# Substitutions in a minibinder against bacteriohemerythrin

The target is bacteriohemerythrin from Comamonadaceae.

Target sequence: MSTLEWTPDMDTGIAEIDGQHRRIVEYINMLHEVRQTPDRQRLGEVIAEMVDYTISHFAFEEALIEEAGYVFSGPHKKVHELFTRRVAEMQSRFDSGEDVSEELHGMLSRWLFNHIRNEDHGYVEAVLAYQRKALIKQGLAPAPQPEPVAVAPAAVEAPQKGWLARMLGL

Starting binder sequence: NDDELEELINEELLRRFKSIMRSFIEIFIDFDLSREDFREVLEIMRDTYDLVLEGKINEDFRRRLRREYRKYVRILYELMQ

Co-folded model of the target and the binder:
Amino acid sequence: MSTLEWTPDMDTGIAEIDGQHRRIVEYINMLHEVRQTPDRQRLGEVIAEMVDYTISHFAFEEALIEEAGYVFSGPHKKVHELFTRRVAEMQSRFDSGEDVSEELHGMLSRWLFNHIRNEDHGYVEAVLAYQRKALIKQGLAPAPQPEPVAVAPAAVEAPQKGWLARMLGL
Amino acid sequence: NDDELEELINEELLRRFKSIMRSFIEIFIDFDLSREDFREVLEIMRDTYDLVLEGKINEDFRRRLRREYRKYVRILYELMQ
């Protein structure tokens, strides 16, 4: 299997989701490269990091789409659960000494990549609508357009905005 | 008008339903799932079907949705043979 390529149609427009999806594609490609070299310790590190990251991404995404009221959040979560269960079984086989790297890479390249590419756009409108409603309910205009006067954003405000961006995963 | 909006909503629901059903089929193809997993996926597919039907009275939509649901269930059974 050749290296996976990011294409513009994979962008959802939800920055944190897009960043997480790009990271997953990077892990899949890293697994491809590392499995070319007989280094079981390195291979194990990549597998563990990728699995942990994917599970964390699923948890983040599931909470986001459930909170947004996406009508298919339940089925979407169930698909993630089936995938996660299978990957955990493969990681256990790896930990016991079996070489699962080709099988794991193949599964990730076929299923996980296509899941990200095709299924994860289904919730975008629901998420964005929810986020706009939440800002309006708090008494704010649609997504704040802070136009800090150059004098007004003196040092103090800049650290607050940077901190907020880090919290939102920007 | 309300009829045009309802039609657009139903078309989007049908499209999403088909996409989700394909996702369940893809799991079987890629994961070599067991007979226990087969039963679990069938239940999820049915629950998803019931969810989309909830509150829908349009006969054409209900007929189209049932046709798609039955199609994907048949595919899943064929994968288990």
């Amino acid at each position: 299997m050749s290296t996976l390529e990011w294409t513009p149609d994979m962008d959802t427009g939800i920055a944190e989701i897009d960043g997480q999806h790009r990271r997953i594609v990077e892990y899949i490609n890293m697994l491809h490269e590392v499995r070319q070299t007989p280094d079981r310790q390195r291979l194990g590190e990549v597998i563990a990091e990728m699995v942990d990251y994917t599970i964390s991404h699923f948890a983040f995404e599931e909470a986001l789409i459930e909170e947004a009221g996406y009508v298919f959040s339940g089925p979407h979560k169930k698909v993630h659960e089936l995938f996660t269960r299978r990957v955990a079984e493969m990681q256990s086989r790896f930990d016991s000494g079996e070489d699962v790297s080709e099988e794991l890479h193949g599964m990730l390249s076929r299923w996980l990549f296509n899941h990200i590419r095709n299924e994860d756009h289904g919730y975008v409108e629901a998420v964005l609508a929810y986020q706009r409603k939440a800002l309006i309910k708090q008494g704010l205009a649609p997504a704040p357009q802070p136009e800090p006067v150059a004098v007004a954003p003196a040092a103090v405000e800049a650290p607050q905005k940077g901190w907020l961006a880090r919290m939102l995963g920007l | 008008n309300d009829d045009e909006l309802e039609e657009l909503i139903n078309e989007e629901l049908l499209r999403r339903f088909k996409s989700i059903m394909r996702s369940f089929i893809e799991i079987f193809i890629d994961f070599d799932l067991s007979r226990e997993d087969f039963r679990e996926v069938l239940e999820i597919m049915r629950d998803t079907y019931d969810l989309v039907l909830e509150g829908k009275i349009n006969e054409d939509f209900r007929r189209r949705l049932r046709r798609e649901y039955r199609k994907y269930v048949r595919i899943l059974y064929e994968l288990m043979q």

Every structure and binding effect described here comes from computation, and none has been measured.

Trial 1. Phe31Tyr changes a binder loop residue that lies against the target's Phe83, Arg86, Met107 and Trp111, with a backbone hydrogen bond to Arg86. The substitution has no predicted effect on binding, so the starting design remains the incumbent, the best so far. Tyrosine touches only the target's Arg86 and Met90, but new contacts elsewhere, including binder Phe28 against target Leu82, may compensate.

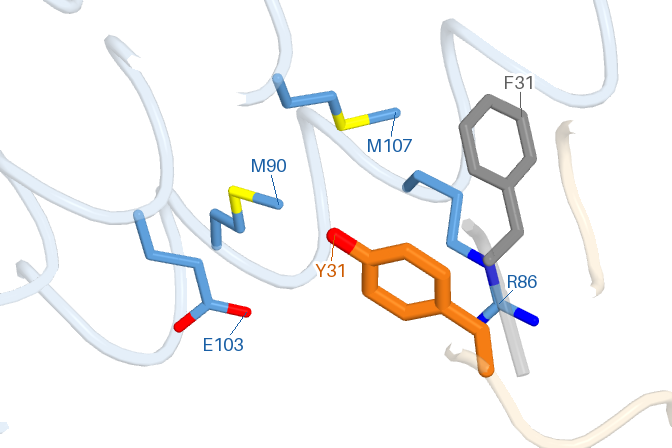
Phe31Tyr, with the old side chain in gray, the new one in orange, and target residues Arg86, Met90, Glu103 and Met107 in blue. The close-ups each come from a single predicted structure, whose polar contacts are dashed; the text counts only contacts that most of the models share.

Trial 2. Glu26Asn/Thr48Ala alters both binder helices. Glu26 in helix 1 grazes the target's Trp111, while Thr48 in helix 2 rests on its Phe72 and Pro75. In silico, affinity is on par with the incumbent, and the pair is dropped. Asn26 makes no lasting contact, and Ala48 keeps only Phe72. As the binder repositions, its Leu51 reaches Pro75, perhaps covering for the smaller alanine.

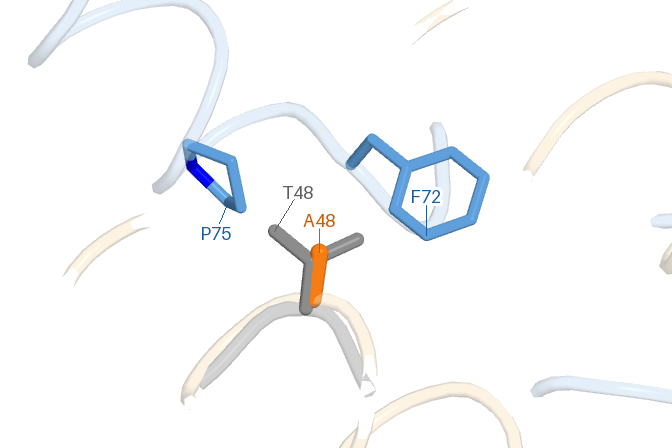
Thr48Ala beside target residues Phe72 and Pro75.

Trial 3. Arg16Lys replaces a helix 1 residue that contacts the target's Phe72 and Gly122. It appears neutral in the prediction and is not kept. Lysine retains Phe72, hydrogen-bonds to the Gly122 backbone and forms a salt bridge with target Glu125. The binder's Glu12 also ends up near Glu125, and that repulsion may offset the gains.

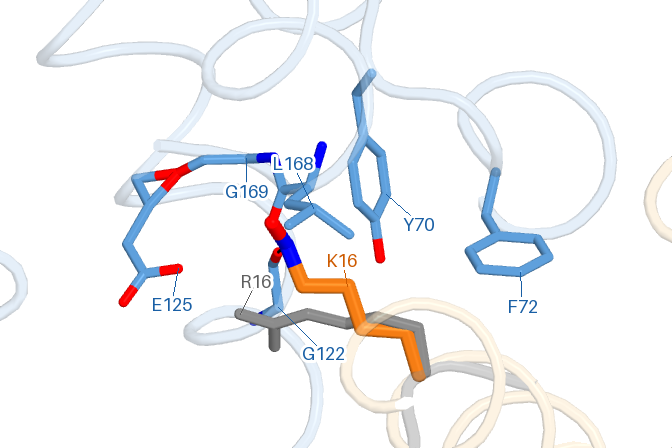
Arg16Lys with target residues Tyr70, Phe72, Gly122 and Glu125.

Trial 4. Phe31Glu returns to the loop phenylalanine lying among the target's Phe83, Arg86, Met107 and Trp111. It improves predicted binding, and this variant becomes the incumbent. Glutamate gives up the hydrophobic cluster and forms a salt bridge with Arg86, though it also approaches the target's acidic Glu103. The charge pair is a plausible cause, since uncharged tyrosine brought no gain, but the binder also moves and exchanges several other contacts.

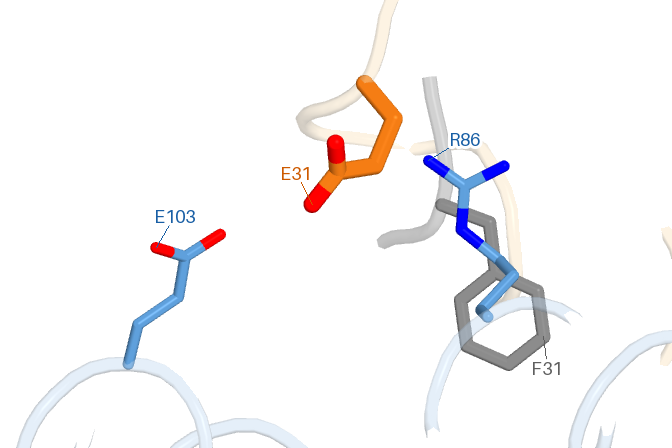
Phe31Glu with target residues Arg86 and Glu103.

Trial 5. Ile44Val shortens a helix 2 side chain that leans on the target's Lys78. Computed affinity matches that of the incumbent, which stays. Valine still reaches Lys78. The hydrocarbon stretch of a lysine can serve as a nonpolar surface, and either branched residue seems able to cover it.

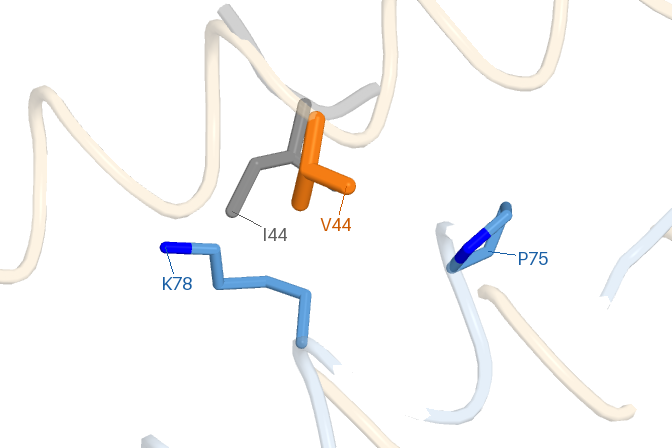
Ile44Val next to target residues Pro75 and Lys78.

Trial 6. Leu51Ala trims a helix 2 residue that, in the incumbent, touches the target's Phe72. The modelling suggests that this compromises binding, and it is discarded. Alanine has no stable partner, and the binder settles differently. New contacts elsewhere, including a salt bridge from binder Glu40 to target Lys78, apparently cannot replace the leucine's hydrophobic reach.

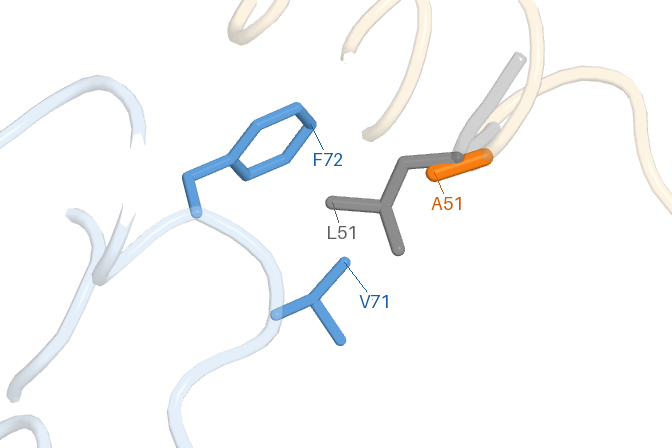
Leu51Ala near target residues Val71 and Phe72.

Trial 7. Leu13Arg/Arg16Phe changes two helix 1 residues that contact the target's Phe72, with Arg16 also meeting its Gly122. The pair weakens predicted binding and is set aside. Both new residues touch Phe72, but Phe16 trades Gly122 for target Tyr70, and the binder's Ile20 loses Phe72 and Pro75. Either a charge beside the aromatic ring or a bulky new ring could be responsible, and this trial cannot separate them.

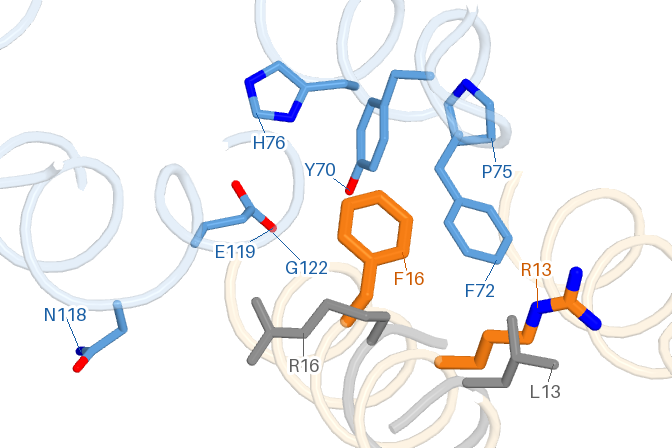
Leu13Arg/Arg16Phe amid target residues including Tyr70, Phe72, Pro75 and Gly122.

Trial 8. Ser23Ala removes a hydroxyl from helix 1, where the serine hydrogen-bonds to the target's Glu119 and makes a backbone hydrogen bond with its Trp111. Modelled affinity is level with the incumbent, so serine stays. Alanine preserves the backbone bond and gains contact with target Val79. A small nonpolar contact seems a fair exchange for the bond to Glu119.

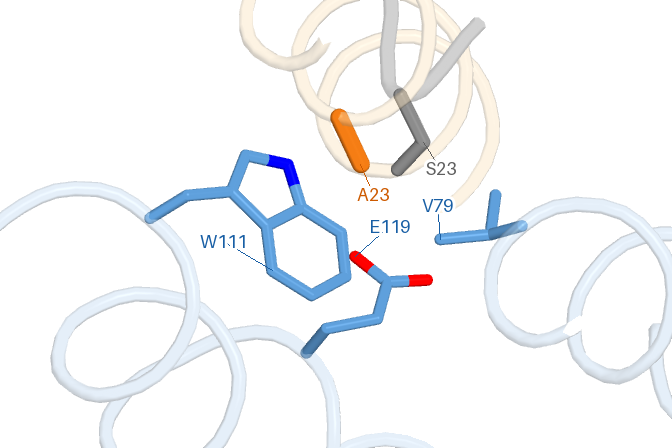
Ser23Ala with target residues Val79, Trp111 and Glu119.

Trial 9. Leu5Ile/Arg16Met pairs two helix 1 changes. Leu5 has no regular target partner, whereas Arg16 touches the target's Phe72 and Gly122. The combination is predicted to be neutral and is not retained. Ile5 stays clear of the interface, and methionine keeps both of arginine's contacts, suggesting that they do not need a positive charge.

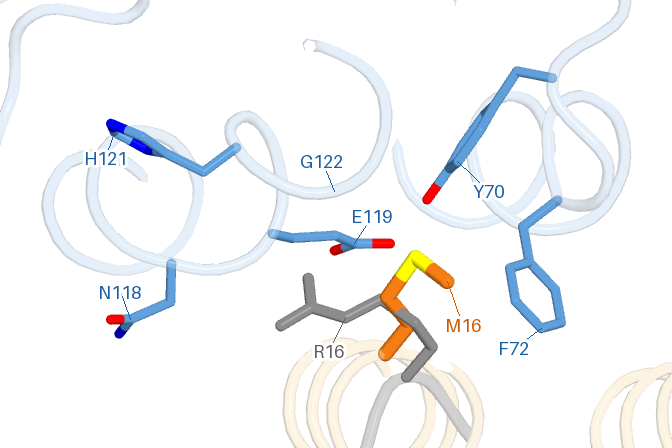
Arg16Met among target residues including Tyr70, Phe72 and Gly122.

Trial 10. Val52Glu puts an acid in helix 2, where valine sits against the target's Phe72. It greatly weakens predicted binding and is rejected. Glutamate loses Phe72 and only brushes target Val71, while the binder moves and its Ile27 and Phe28 part from target Arg86. A carboxylate is costly to strip of water, so it is probably a poor neighbor for this nonpolar patch.

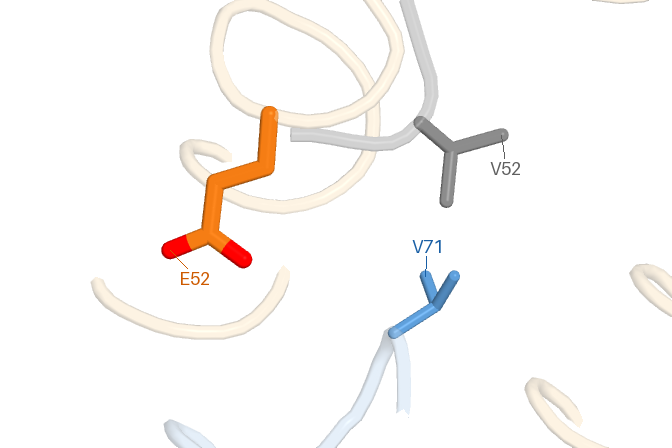
Val52Glu beside target residue Val71.

Trial 11. Ser19His enlarges a helix 1 residue in marginal contact with the target's Glu119. In silico, affinity declines relative to the incumbent, and serine is kept. Histidine engages Glu119 no better, while binder Ile20 loses target Pro75 and binder Phe28 loses target Leu82. Both losses also accompanied the neutral Ile44Val, so the contacts do not explain this decline.

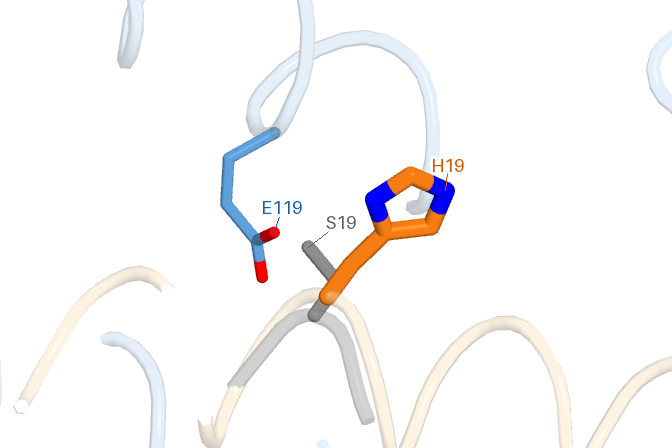
Ser19His next to target residue Glu119.

Trial 12. Arg16Gln revisits the helix 1 arginine that meets the target's Phe72 and Gly122. It appears to boost predicted binding and joins Glu31 in the incumbent. Glutamine keeps both contacts and adds a hydrogen bond to the Gly122 backbone. Lysine made that bond without benefit in the starting design, and methionine shed the charge without benefit, so the advantage may lie in being both uncharged and able to donate a hydrogen bond.

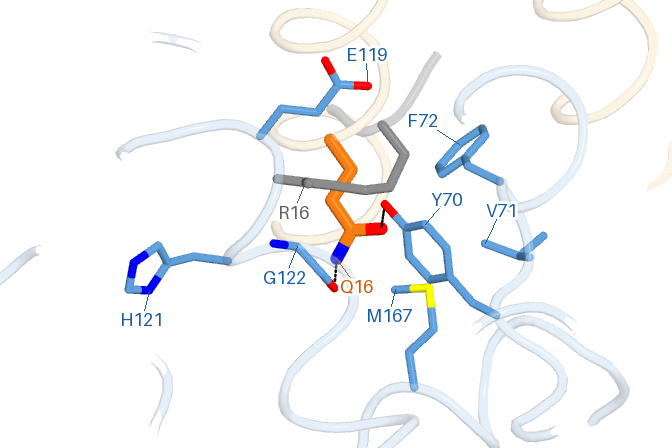
Arg16Gln among target residues including Tyr70, Phe72, Glu119 and Gly122.

Trial 13. Ile20Glu replaces a helix 1 residue nestled against the target's Phe72, Pro75 and Glu119. It leaves predicted binding essentially unchanged and is not adopted. Glutamate still touches Phe72 and hydrogen-bonds to the target's Tyr70 and His76. These polar partners, which Glu52 lacked, may pay for bringing a charge into the interface.

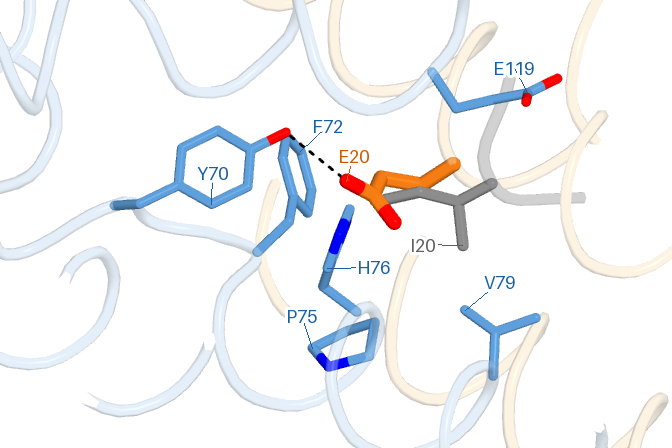
Ile20Glu with target residues including Tyr70, Phe72 and His76.

Trial 14. Met21Ala/Glu26Lys alters two helix 1 residues. Met21 has no consistent target contact, and Glu26 only skims the target's Trp111. Computed affinity improves over the incumbent, and both substitutions are carried forward. Neither new residue engages the target, but the binder reseats, bringing its Phe17, Phe24 and Leu33 against the target's Phe72, Pro75 and Leu82, respectively, while some other contacts lapse. The benefit is probably indirect and cannot be assigned to either substitution.

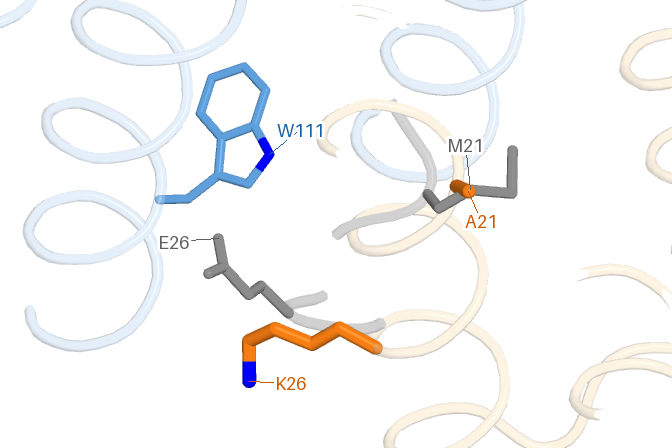
Met21Ala/Glu26Lys, shown with target residue Trp111.

Trial 15. Glu31Lys reverses the charge of the loop residue that forms a salt bridge with the target's Arg86 and now lies near its Glu89. The prediction is that binding suffers, so glutamate stays. Lysine pairs with Glu89 but loses Arg86, and the binder's position changes. Given that tyrosine was neutral and glutamate favorable, an acid seems the better match for this arginine-bearing part of the target.

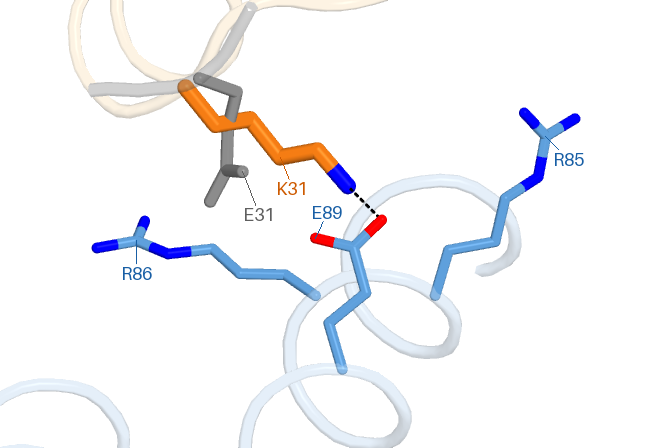
Glu31Lys with target residues Arg85, Arg86 and Glu89.

Trial 16. Ile27Leu/Asp30Ala modifies the end of helix 1, where Ile27 contacts the target's Leu82 and Asp30 has no persistent partner. The pair weakens modelled binding and is dropped. Leu27 reaches both Val79 and Leu82 on the target, and Ala30 grazes its Arg86. The binder shifts, and its Ile20 exchanges target Glu119 for Phe72. These contacts offer no clear explanation, though removing an acid near Arg86 could contribute.

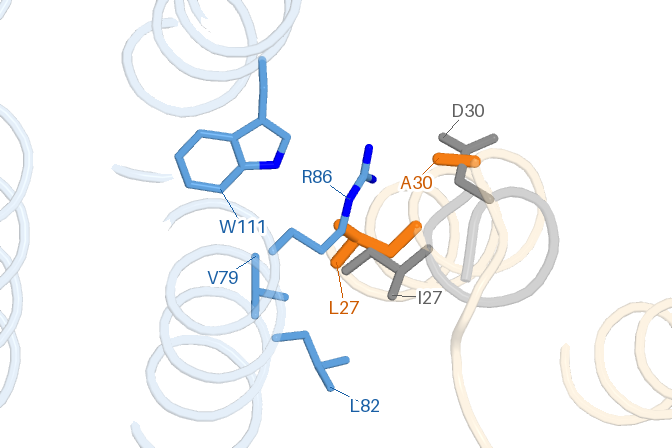
Ile27Leu/Asp30Ala with target residues Val79, Leu82, Arg86 and Trp111.

Trial 17. Ile20Glu/Ile44Thr makes a residue in each helix polar. Ile20 now touches the target's Pro75 and Glu119, and Ile44 its Pro75 and Lys78. Predicted affinity falls below that of the incumbent, which stands. Glu20 again hydrogen-bonds to target Tyr70 and His76, and Thr44 keeps the isoleucine's partners. However, the binder moves: its Gln16 loses Gly122 and a hydrogen bond to Tyr70, and its Glu31 no longer rests against Arg86. Those disturbances may explain the decline, but Ile20Glu was neutral only in an earlier incumbent, so threonine cannot be singled out.

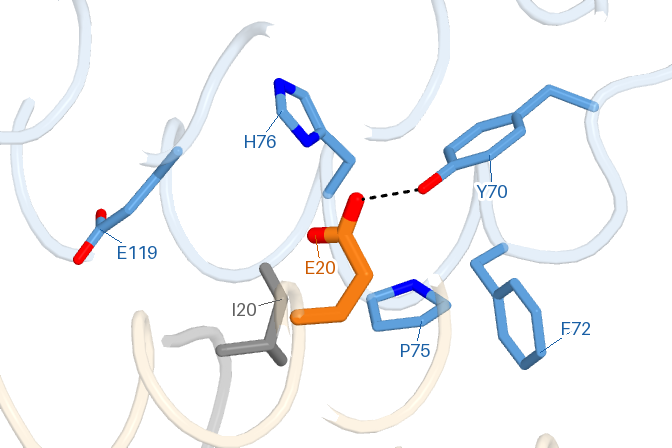
Ile20Glu with target residues Tyr70, Phe72, Pro75, His76 and Glu119.

Trial 18. Glu12Arg/Ile20Glu changes helix 1 at Glu12, which lightly touches the target's Gly122, and at Ile20, which contacts its Pro75 and Glu119. In the model the pair appears to compromise binding, and it is not kept. Arg12 forms a salt bridge with target Glu125. With the binder displaced, Glu20 hydrogen-bonds to target His76 but sits close to Glu119. That repulsion may outweigh the new bridge, although neither substitution is isolated here.

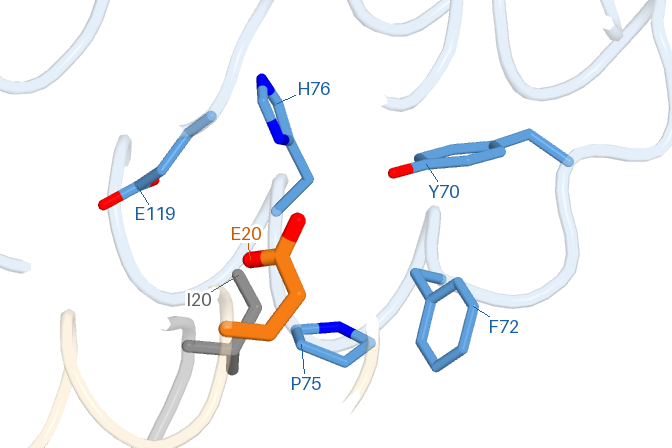
Ile20Glu beside target residues including Phe72, His76 and Glu119.

The best design overall is the one from trial 14, carrying Arg16Gln/Met21Ala/Glu26Lys/Phe31Glu. It is predicted to bind far better than the starting design, and its interface is modelled with confidence.

Final binder sequence: NDDELEELINEELLRQFKSIARSFIKIFIDEDLSREDFREVLEIMRDTYDLVLEGKINEDFRRRLRREYRKYVRILYELMQ

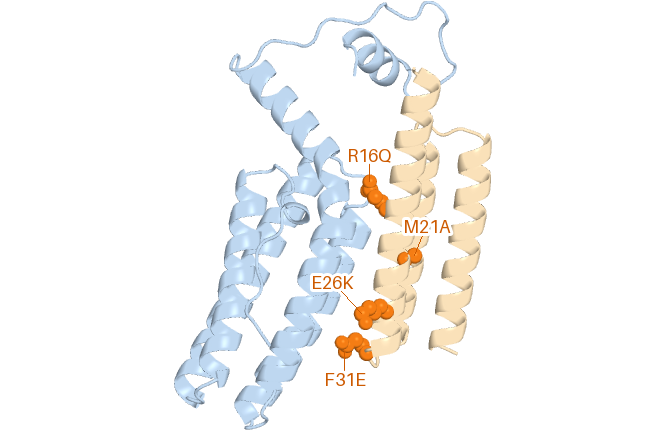
The final complex, with the target in pale blue, the binder in pale orange and the side chains that differ from the start as orange spheres.

The predictions favor nonpolar cover for the target's Val71–Phe72 loop, supplied by the binder's Leu13, Phe17, Thr48, Leu51 and Val52. Shrinking binder position 51 to alanine is unfavorable, and an acid at 52 is especially so. Along the adjoining target helix, Pro75, Lys78, Val79 and Leu82 are covered by the binder's hydrophobic Ile20, Phe24, Ile27, Leu33, Val41 and Ile44, with valine also tolerated at 44.

Around this core, the models favor matched polar groups. Binder position 31 does best with glutamate facing target Arg86, and lysine is best avoided there. The binder's Asp37 and Glu40 likewise pair with the target's Arg85 and Lys78, although neither was varied. At binder position 16, uncharged glutamine is preferred, hydrogen-bonding to the target's Tyr70 and Gly122 backbone. Near target Glu119, small side chains suit binder positions 19 and 23, and histidine at 19 is disfavored. Glutamate at binder position 20 is neutral at best. Finally, the predictions favor Ala21 and Lys26 as a pair, even though neither directly holds the target.